User: The target is a BrnT family toxin from Rhizobium, and the binder is a nanobody, each numbered sequentially along its chain.
Target sequence: MKIGGFDWDNGNWPKCGKHGLSKSQIESIFDGDVRVLDDSSDRDEEHRYRGIGKDGDDRYTFIVFCLRRKNRLTLLRPVSARYMHAKEVRHLEQQKA
Starting nanobody, the first reference: QVQLQESGGGLVQAGGSLRLSCAASGRTQSLQQEGWFRKAPGKEREFVAAIFWPLGITYYADSVKGRFAFSRDNAKNTVYLQMNSLKPEDTAVYYCVASSFLSLNVDRASSYKYWGQGTQVTVSS

A model of the two together, with the target as the first chain:
């Protein structure tokens, strides 16, 4: 199974951008390192994964997304995205140490 | 840091099977994506297979689909690549690779921070 792109419709956009990230900024998070926080997966299209990544300007983001199957492709569907607060970033960096 | 060590390579006749092993050590709890690349003489390094553990997603290059399969022994922090129906064109040095993150570019070498030293697989006709 391969991720074939992103899934956007009226159900998740513009809602996913309410914290100031554009579609292209949200998509760019997945061009880099994304640490998925959930330890087990349910491949149900309703299961929401939480992830930490960085946008194109190297700012830490928190993103919620799910997987959708359309036309024999698996698509990544962003649900929400926001920049992380300094406290959250410090906590994350301590856990990586 | 994470260290990867491959084993299980060797010489096999066409149509045969081999199982490669990749033992991980160090901070292995951080790994989220593991896979294999190969380098044949005179060819560029090529993606073979990968798995992203949190989502349960597997990827195989078209040239190996149906013939190669992942498995894992969590107790030993070891990933296996079962290679069946081997062909002379599968001859290569096979590298175990790993990353601490999801990357949609699974077939790019730059998606993987950790690399093993490689193990030679030679398939004779």
């Amino acid at each position: 199974m391969k991720i074939g792109g992103f899934d956007w419709d009226n159900g998740n956009w513009p809602k996913c951008g309410k914290h100031g990230l554009s579609k292209s900024q949200i998509e760019s998070i997945f061009d880099g390192d994304v640490r998925v926080l959930d330890d087990s997966s349910d491949r149900d299209e309703e299961h929401r994964y939480r992830g930490i990544g960085k946008d194109g300007d190297d700012r830490y983001t928190f993103i919620v997304f799910c997987l959708r199957r359309k036309n024999r492709l698996t698509l990544l569907r962003p649900v929400s995205a926001r920049y992380m607060h300094a406290k959250e970033v410090r906590h994350l960096e301590q856990q990586k140490a | 840091q994470v260290q990867l060590q491959e084993s299980g390579g060797g010489l096999v006749q066409a149509g045969g099977s081999l199982r490669l092993s990749c033992a991980a050590s160090g901070r292995t709890q951080s790994l989220q994506q593991e896979g294999w690349f190969r380098k044949a003489p005179g060819k560029e390094r090529e993606f073979v297979a990968a798995i992203f553990w949190p989502l349960g997603i597997t990827y195989y290059a078209d040239s190996v689909k149906g013939r190669f399969a992942f498995s894992r022994d969590n107790a030993k922090n070891t990933v296996y690549l079962q290679m069946n129906s081997l062909k002379p064109e599968d001859t290569a040095v096979y590298y175990c690779v790993a990353s601490s993150f999801l990357s949609l570019n699974v077939d790019r070498a730059s998606s993987y921070k950790y690399w093993g030293q490689g193990t030679q697989v030679t398939v004779s006709s």
The structures are computed, and every verdict on binding is a prediction resting on how the modelled interface looks, not a measurement. The first round puts arginine in place of Asn105, in CDR3. What happens?

Reply: The modelled interface improves, so Arg105 joins the reference. The old asparagine only grazes the target's Asp31, whereas the arginine forms a salt bridge with it. Opposite charges plausibly account for the gain. Nearby, the binder's Leu55 picks up the target's Phe65 and Leu102 picks up Val36, while Phe52 lets go of Val36.

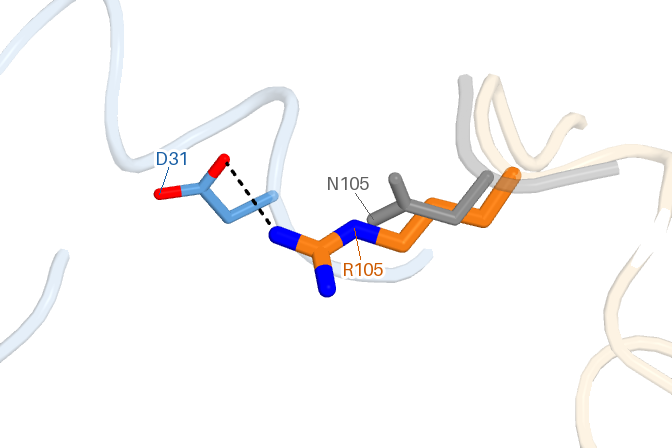
Arginine in place of Asn105, with the old side chain in gray, the new one in orange and the target's Asp31 in blue. Here and below, any dashes link polar atoms that lie close in one sampled model; the discussion ignores those that don't recur across predictions.

User: Next is asparagine in place of Leu55, in CDR2. Does a polar side chain work there?

Reply: No, the modelled interface deteriorates sharply, and the reference keeps Leu55. That leucine lies against the target's Tyr49, Phe65 and Leu67. Asn55 rests on Thr74 instead, and the whole pose shifts: Ser30 loses its backbone hydrogen bond to Arg35, and Gln32 loses its contact with Arg35 and its hydrogen bond to the backbone of Val36. A likely reason is that polar asparagine is a poor substitute for leucine on a greasy surface.

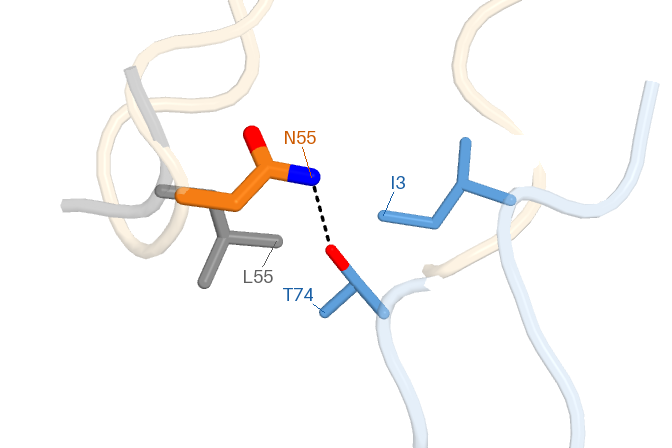
Asparagine in place of Leu55, with the old binder laid onto the new pose and the target's Ile3 and Thr74 drawn.

User: This round pairs two mutations: lysine in place of Gln29 in CDR1, and tyrosine in place of Gly56 in CDR2. How does the pair do?

Reply: The modelled interface deteriorates, though not drastically, and neither mutation is kept. Tyr56 does gain something, settling against the target's Arg43 where glycine had only a light touch. Lys29 stays at the fringe of Arg35, just as Gln29 did. Elsewhere Phe52 regains Val36 but Leu102 loses it. Lysine's positive charge near Arg35 may be unhelpful, but the two mutations are not separated.

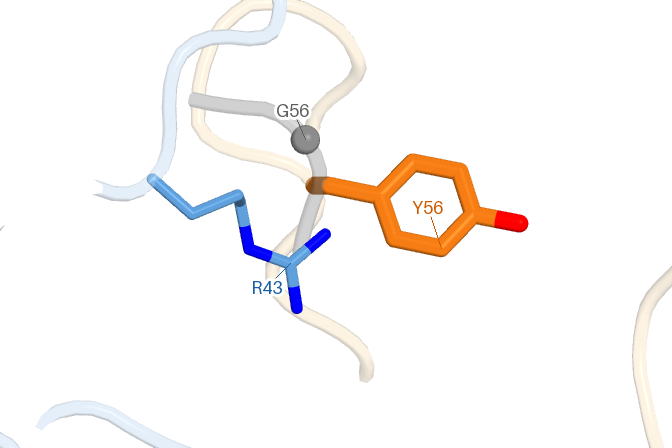
Tyrosine in place of Gly56, beside the target's Arg43.

User: Now leucine in place of Pro54, in CDR2. Proline already touches the target, so is there anything to gain?

Reply: There is: the modelled interface improves, and Leu54 enters the reference. Pro54 reaches only the target's Val36, while Leu54 covers Val36, Leu37 and Tyr49. Both side chains are nonpolar, so the likely advantage is leucine's longer reach across this greasy patch.

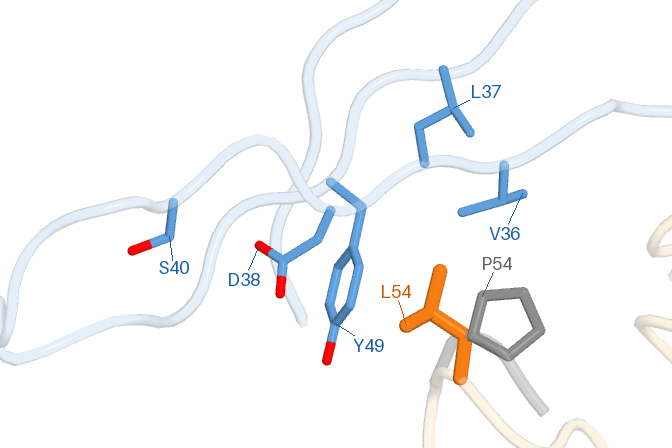
Leucine in place of Pro54, with the target's Val36, Leu37, Asp38, Ser40 and Tyr49 drawn.

User: Two mutations again: isoleucine in place of Leu55 in CDR2, and arginine in place of Phe101 in CDR3. Isoleucine is at least still greasy. Is that enough?

Reply: Not in this combination. The modelled interface deteriorates sharply, and the reference stays put. Leu55 had been resting on the target's Tyr49, Phe65 and Leu67, and Phe101 on Asp33, Val34 and Arg35. The variant's placement is too uncertain to say what replaces those contacts. Trading an aromatic ring for a positive charge near Arg35 is a plausible problem, but the blame can't be divided between the two.

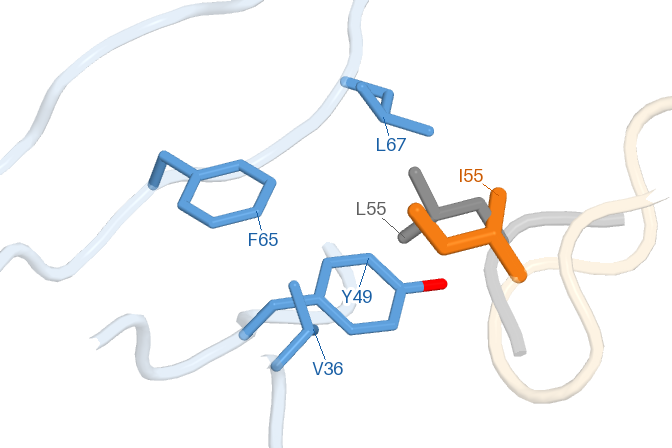
Isoleucine in place of Leu55, with the target's Val36, Tyr49, Phe65 and Leu67 drawn.

User: The next pair is isoleucine in place of Trp53 in CDR2 and serine in place of Asp107 in CDR3. What do they do?

Reply: The modelled interface improves, and both mutations are carried forward. The contacts don't explain why. Neither Trp53 nor Ile53 holds steady contact with the target, and Ser107 gives up the contact Asp107 had with the target's Met1. Around them, Phe52 moves onto Ile3 while Leu104 leaves it. The credit belongs to the pair, not to either member.

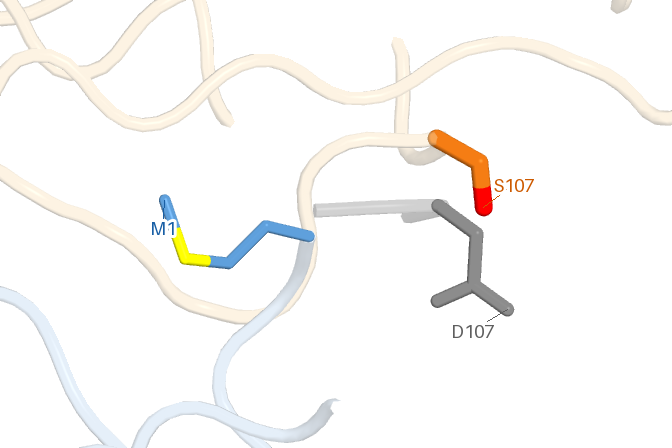
Serine in place of Asp107, near the target's Met1.

User: What about tryptophan in place of Gln32 in CDR1, together with tyrosine in place of Ser100 in CDR3? Would more aromatic surface help?

Reply: The modelled interface deteriorates sharply, so Gln32 and Ser100 remain. Gln32 lies on the target's Arg35 and Val36, and its side chain hydrogen-bonds to the backbone of Val36. Ser100 sits lightly by Arg35. With both replaced, the model no longer settles on a placement clear enough to read. Both newcomers are much bulkier, so crowding is a reasonable suspicion, though the round can't say which one matters more.

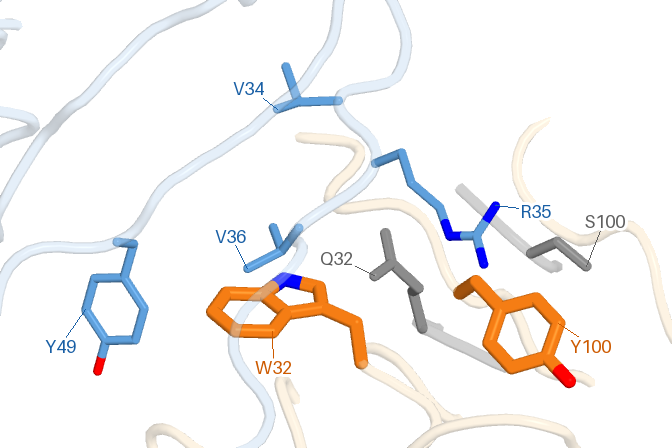
Tryptophan in place of Gln32 and tyrosine in place of Ser100, with the target's Val34, Arg35, Val36 and Tyr49 drawn.

User: This round combines leucine in place of Phe52 in CDR2 with asparagine in place of Ser103 in CDR3. Which way does it go?

Reply: The modelled interface improves, and the reference takes on Leu52 and Asn103. Ser103 had only brushed the target's Asp33; Asn103 forms a hydrogen bond with it. Leu52 keeps just a slight touch on Ile3, where Phe52 had a fuller contact, but Leu104 returns to Ile3. The new hydrogen bond is a natural candidate for the gain, although the mutations came together and share the credit.

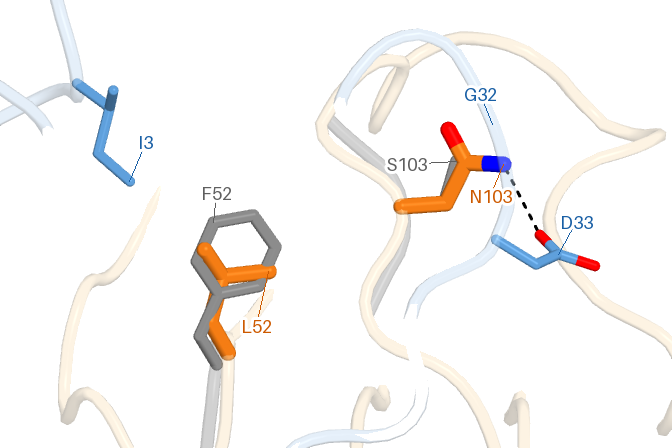
Asparagine in place of Ser103 and leucine in place of Phe52, with the target's Ile3, Gly32 and Asp33 drawn.

User: Back to position 56 in CDR2, with aspartate in place of Gly56. Does a negative charge find a partner?

Reply: Not a convincing one. The modelled interface is essentially unchanged, and the reference keeps glycine. Gly56 has no steady contact with the target, and Asp56 manages only a faint one with Met1. With so little contact before or after, a neutral result is unsurprising.

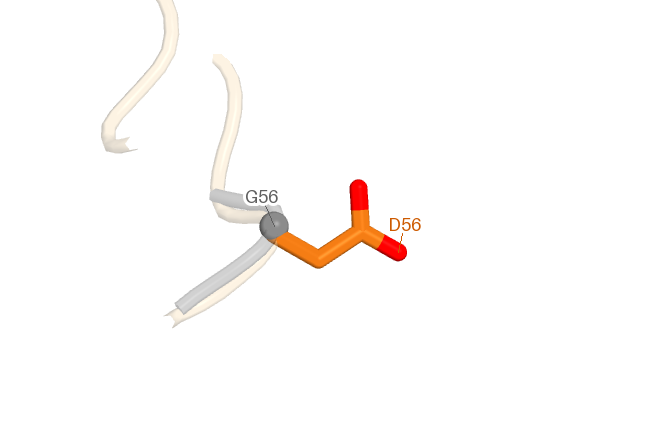
Aspartate in place of Gly56, with no target residue close enough to be drawn.

User: Aspartate in place of Gly56 comes up again, now joined by tyrosine in place of Phe101 in CDR3. Does the pair change anything?

Reply: The modelled interface holds level, and neither mutation is adopted. Asp56 has no steady contact this time. Tyr101 lies against the target's Asp33, Val34 and Arg35, exactly the residues Phe101 covers. Keeping the aromatic ring probably preserves that contact.

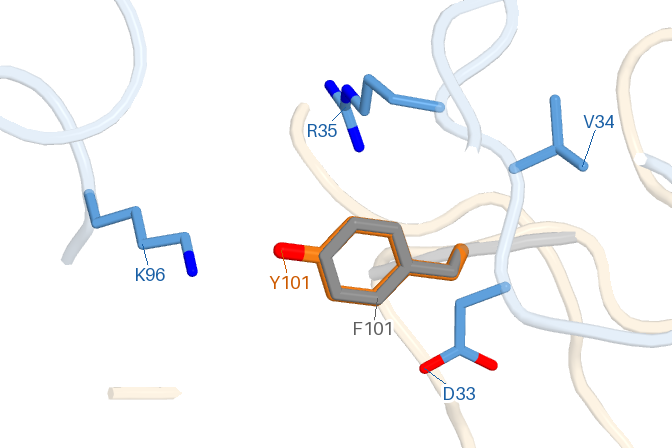
Tyrosine in place of Phe101, with the target's Asp33, Val34, Arg35 and Lys96 drawn.

User: And tyrosine in place of Phe101 on its own?

Reply: Still no real change in the modelled interface, so Phe101 stays in the reference. Tyr101 again rests on the target's Asp33, Val34 and Arg35. Tested alone, the added hydroxyl brings neither a clear benefit nor a clear cost, which fits a position where the ring does most of the work.

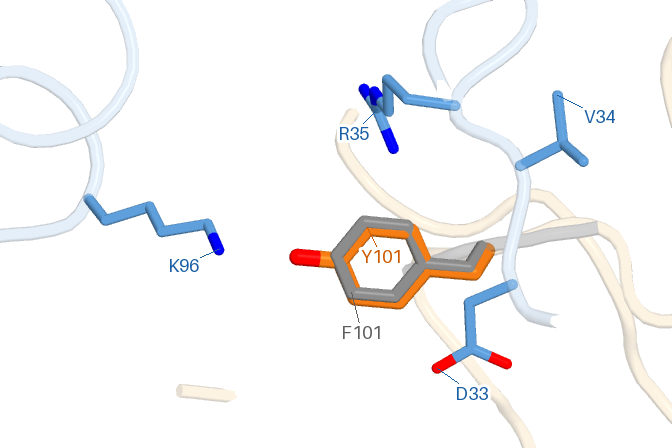
Tyrosine in place of Phe101 as a single mutation, near the target's Asp33, Val34, Arg35 and Lys96.

User: Suppose that tyrosine at 101 is combined with threonine in place of Glu34, in CDR1. Does losing the glutamate's charge matter?

Reply: Apparently not: the modelled interface comes out about even, and the reference is unchanged. Neither Glu34 nor Thr34 has steady contact with the target, which probably explains the indifference. Tyr101 keeps the contacts of Phe101 with Asp33, Val34 and Arg35.

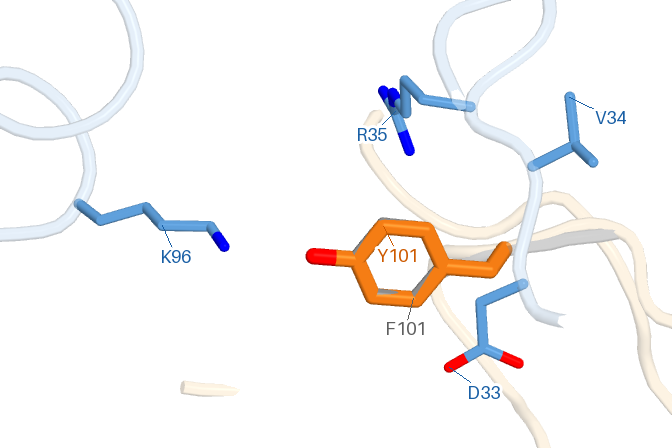
Tyrosine in place of Phe101, from the round that also changes Glu34, with the target's Asp33, Val34, Arg35 and Lys96 drawn.

User: Two neighbours in CDR3 change next: glutamate in place of Asn103 and threonine in place of Leu104. What follows?

Reply: The modelled interface deteriorates sharply, and both original residues stay. Asn103 had its hydrogen bond with the target's Asp33, and Leu104 was nestled against Ile3 and Phe30. No trustworthy placement emerges for the variant, so its new contacts can't be described. Glutamate would bring a negative charge towards negative Asp33, a likely source of repulsion, but threonine's share of the damage is unknown.

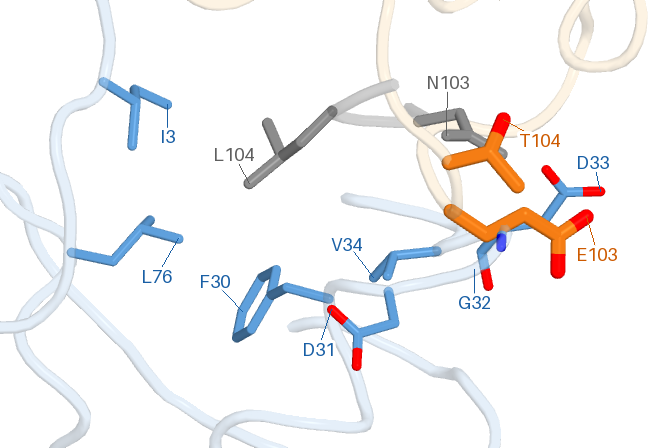
Threonine in place of Leu104 and glutamate in place of Asn103, with the variant laid onto the earlier design's pose and the target's Ile3, Phe30, Asp31, Gly32, Asp33, Val34 and Leu76 drawn.

User: Here tyrosine in place of Phe101 is paired with glutamate in place of Ser110, further along CDR3. Any effect?

Reply: The modelled interface stays about where it was, and the reference keeps Phe101 and Ser110. Position 110 has no steady contact with the target as serine or as glutamate, so the new charge probably has little to act on. Tyr101 once more matches Phe101 against Asp33, Val34 and Arg35.

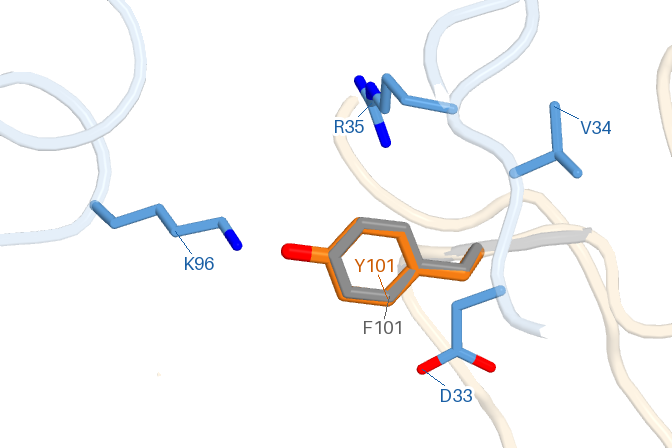
Tyrosine in place of Phe101, from the round that also changes Ser110, with the target's Asp33, Val34, Arg35 and Lys96 drawn.

User: Next door, threonine in place of Ser111, also in CDR3?

Reply: The modelled interface barely registers it, and Ser111 is retained. Neither side chain steadily meets the target, and the swap is small: both carry a hydroxyl, and threonine adds one methyl group.

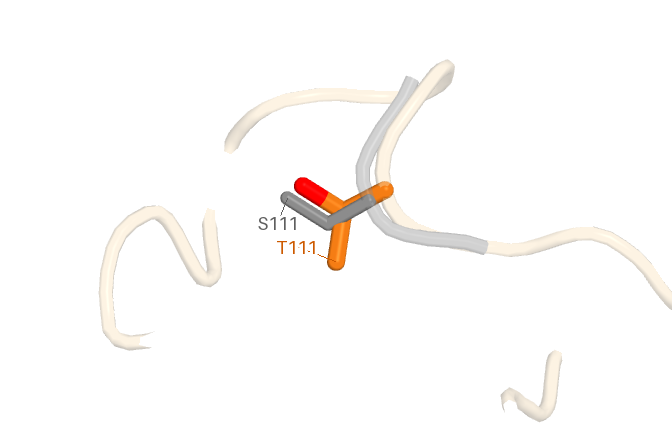
Threonine in place of Ser111, with no target residue close enough to be drawn.

User: And proline in place of Ala109, in the same loop? Proline could stiffen it.

Reply: Even so, the modelled interface is about the same, and Ala109 stays. Position 109 lacks steady target contact with either residue. Any stiffening evidently doesn't upset the predicted interface, perhaps because this stretch lies away from the target.

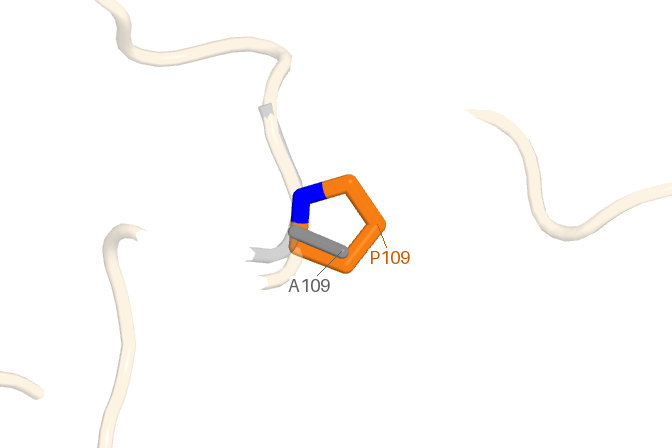
Proline in place of Ala109, with no target residue close enough to be drawn.

User: Now methionine in place of Tyr59 in CDR2, with aspartate in place of Leu104 in CDR3. How does that fare?

Reply: The modelled interface deteriorates sharply, and neither mutation is kept. Tyr59 lies along the target's Lys2, and its side chain hydrogen-bonds to the backbone of Ile3. Leu104 rests on Ile3 and Phe30. The variant's pose is too unsure to show what becomes of these contacts. A charged aspartate is a poor match for that greasy pair, which may explain much of the loss, but methionine's part isn't isolated.

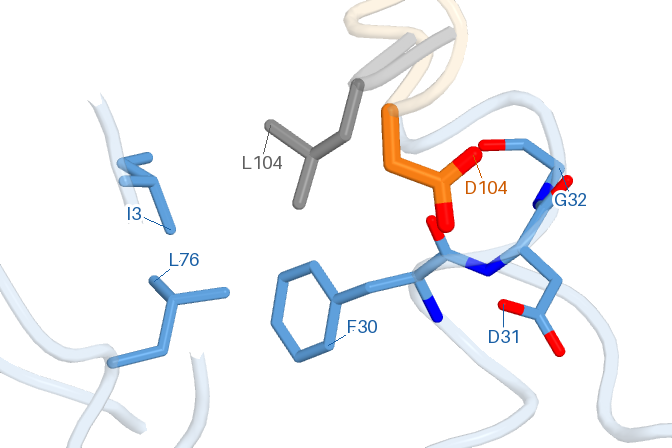
Aspartate in place of Leu104, with the variant laid onto the earlier design's pose and the target's Ile3, Phe30, Asp31, Gly32 and Leu76 drawn.

User: What about leucine in place of Asn103 with glycine in place of Arg105, both in CDR3?

Reply: The modelled interface deteriorates sharply, and the reference holds. Asn103 was hydrogen-bonded to the target's Asp33, and Arg105, by now, only lightly touched Asp31. The variant gives no dependable picture of its contacts. Neither leucine nor glycine has a polar side chain to offer these acidic residues, a plausible reason for the loss, though the two changes can't be told apart.

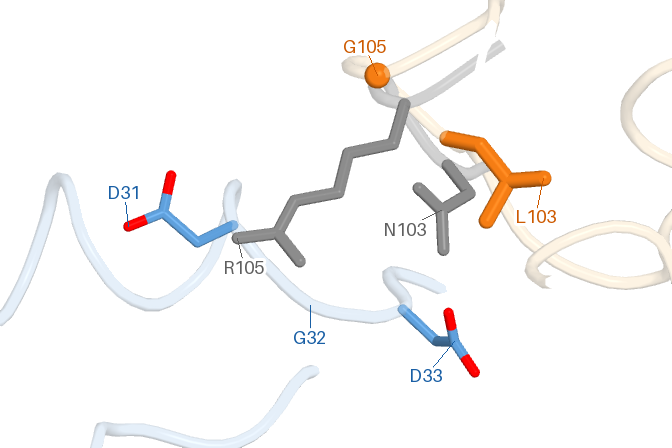
Leucine in place of Asn103 and glycine in place of Arg105, with the target's Asp31, Gly32 and Asp33 drawn.

User: Which design stands as the overall best, and how does it compare with the start?

Reply: It is the reference set in the round that brought Leu52 and Asn103. It also carries Ile53, Leu54, Arg105 and Ser107, and its modelled interface is far better than the starting one.
Best design: QVQLQESGGGLVQAGGSLRLSCAASGRTQSLQQEGWFRKAPGKEREFVAAILILLGITYYADSVKGRFAFSRDNAKNTVYLQMNSLKPEDTAVYYCVASSFLNLRVSRASSYKYWGQGTQVTVSS

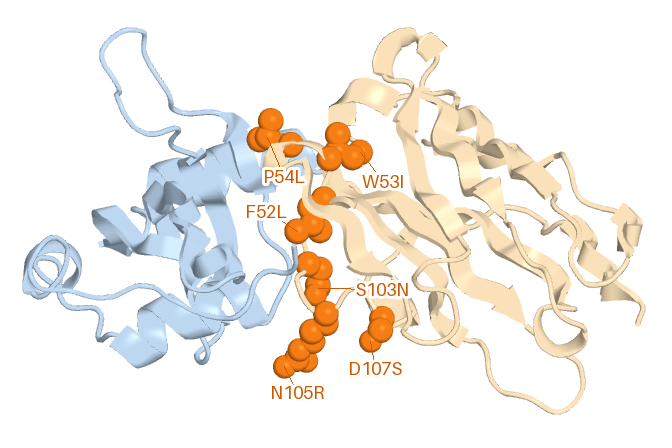
The whole final complex, with the target in pale blue, the binder in pale orange and the side chains that differ from the start as orange spheres.

User: What does this target want from a binder, then?

Reply: The predictions favor greasy side chains in CDR2 facing the target's Val36, Leu37, Tyr49 and Leu67. Leucine at 54 beats proline on its own, and asparagine at 55 is costly on its own. Isoleucine at 55 failed only alongside Arg101, so it remains unresolved.

In CDR3, they favor an aromatic residue at 101, where phenylalanine and tyrosine are interchangeable, and leucine at 104 against Ile3 and Phe30. Threonine and aspartate at 104 both appeared in sharply worse pairs. Opposite the acidic Asp31 and Asp33, arginine at 105 helps by itself, and asparagine at 103 came in with a successful pair. Glutamate or leucine at 103 is best avoided, with the caution that each was tested with a partner.

Polar contacts with the target's backbone also seem worth protecting: the side chains of Gln32 and Tyr59 make them with Val36 and Ile3, and Leu102 pairs backbone to backbone with Val34. The backbones of Ser30 and Ser100 also hydrogen-bond to Arg35. Bulky replacements at 32 and 100 together look risky.

Positions 34, 109, 110 and 111 tolerate the changes tried, as does 56 with aspartate, so they offer freedom but little predicted gain.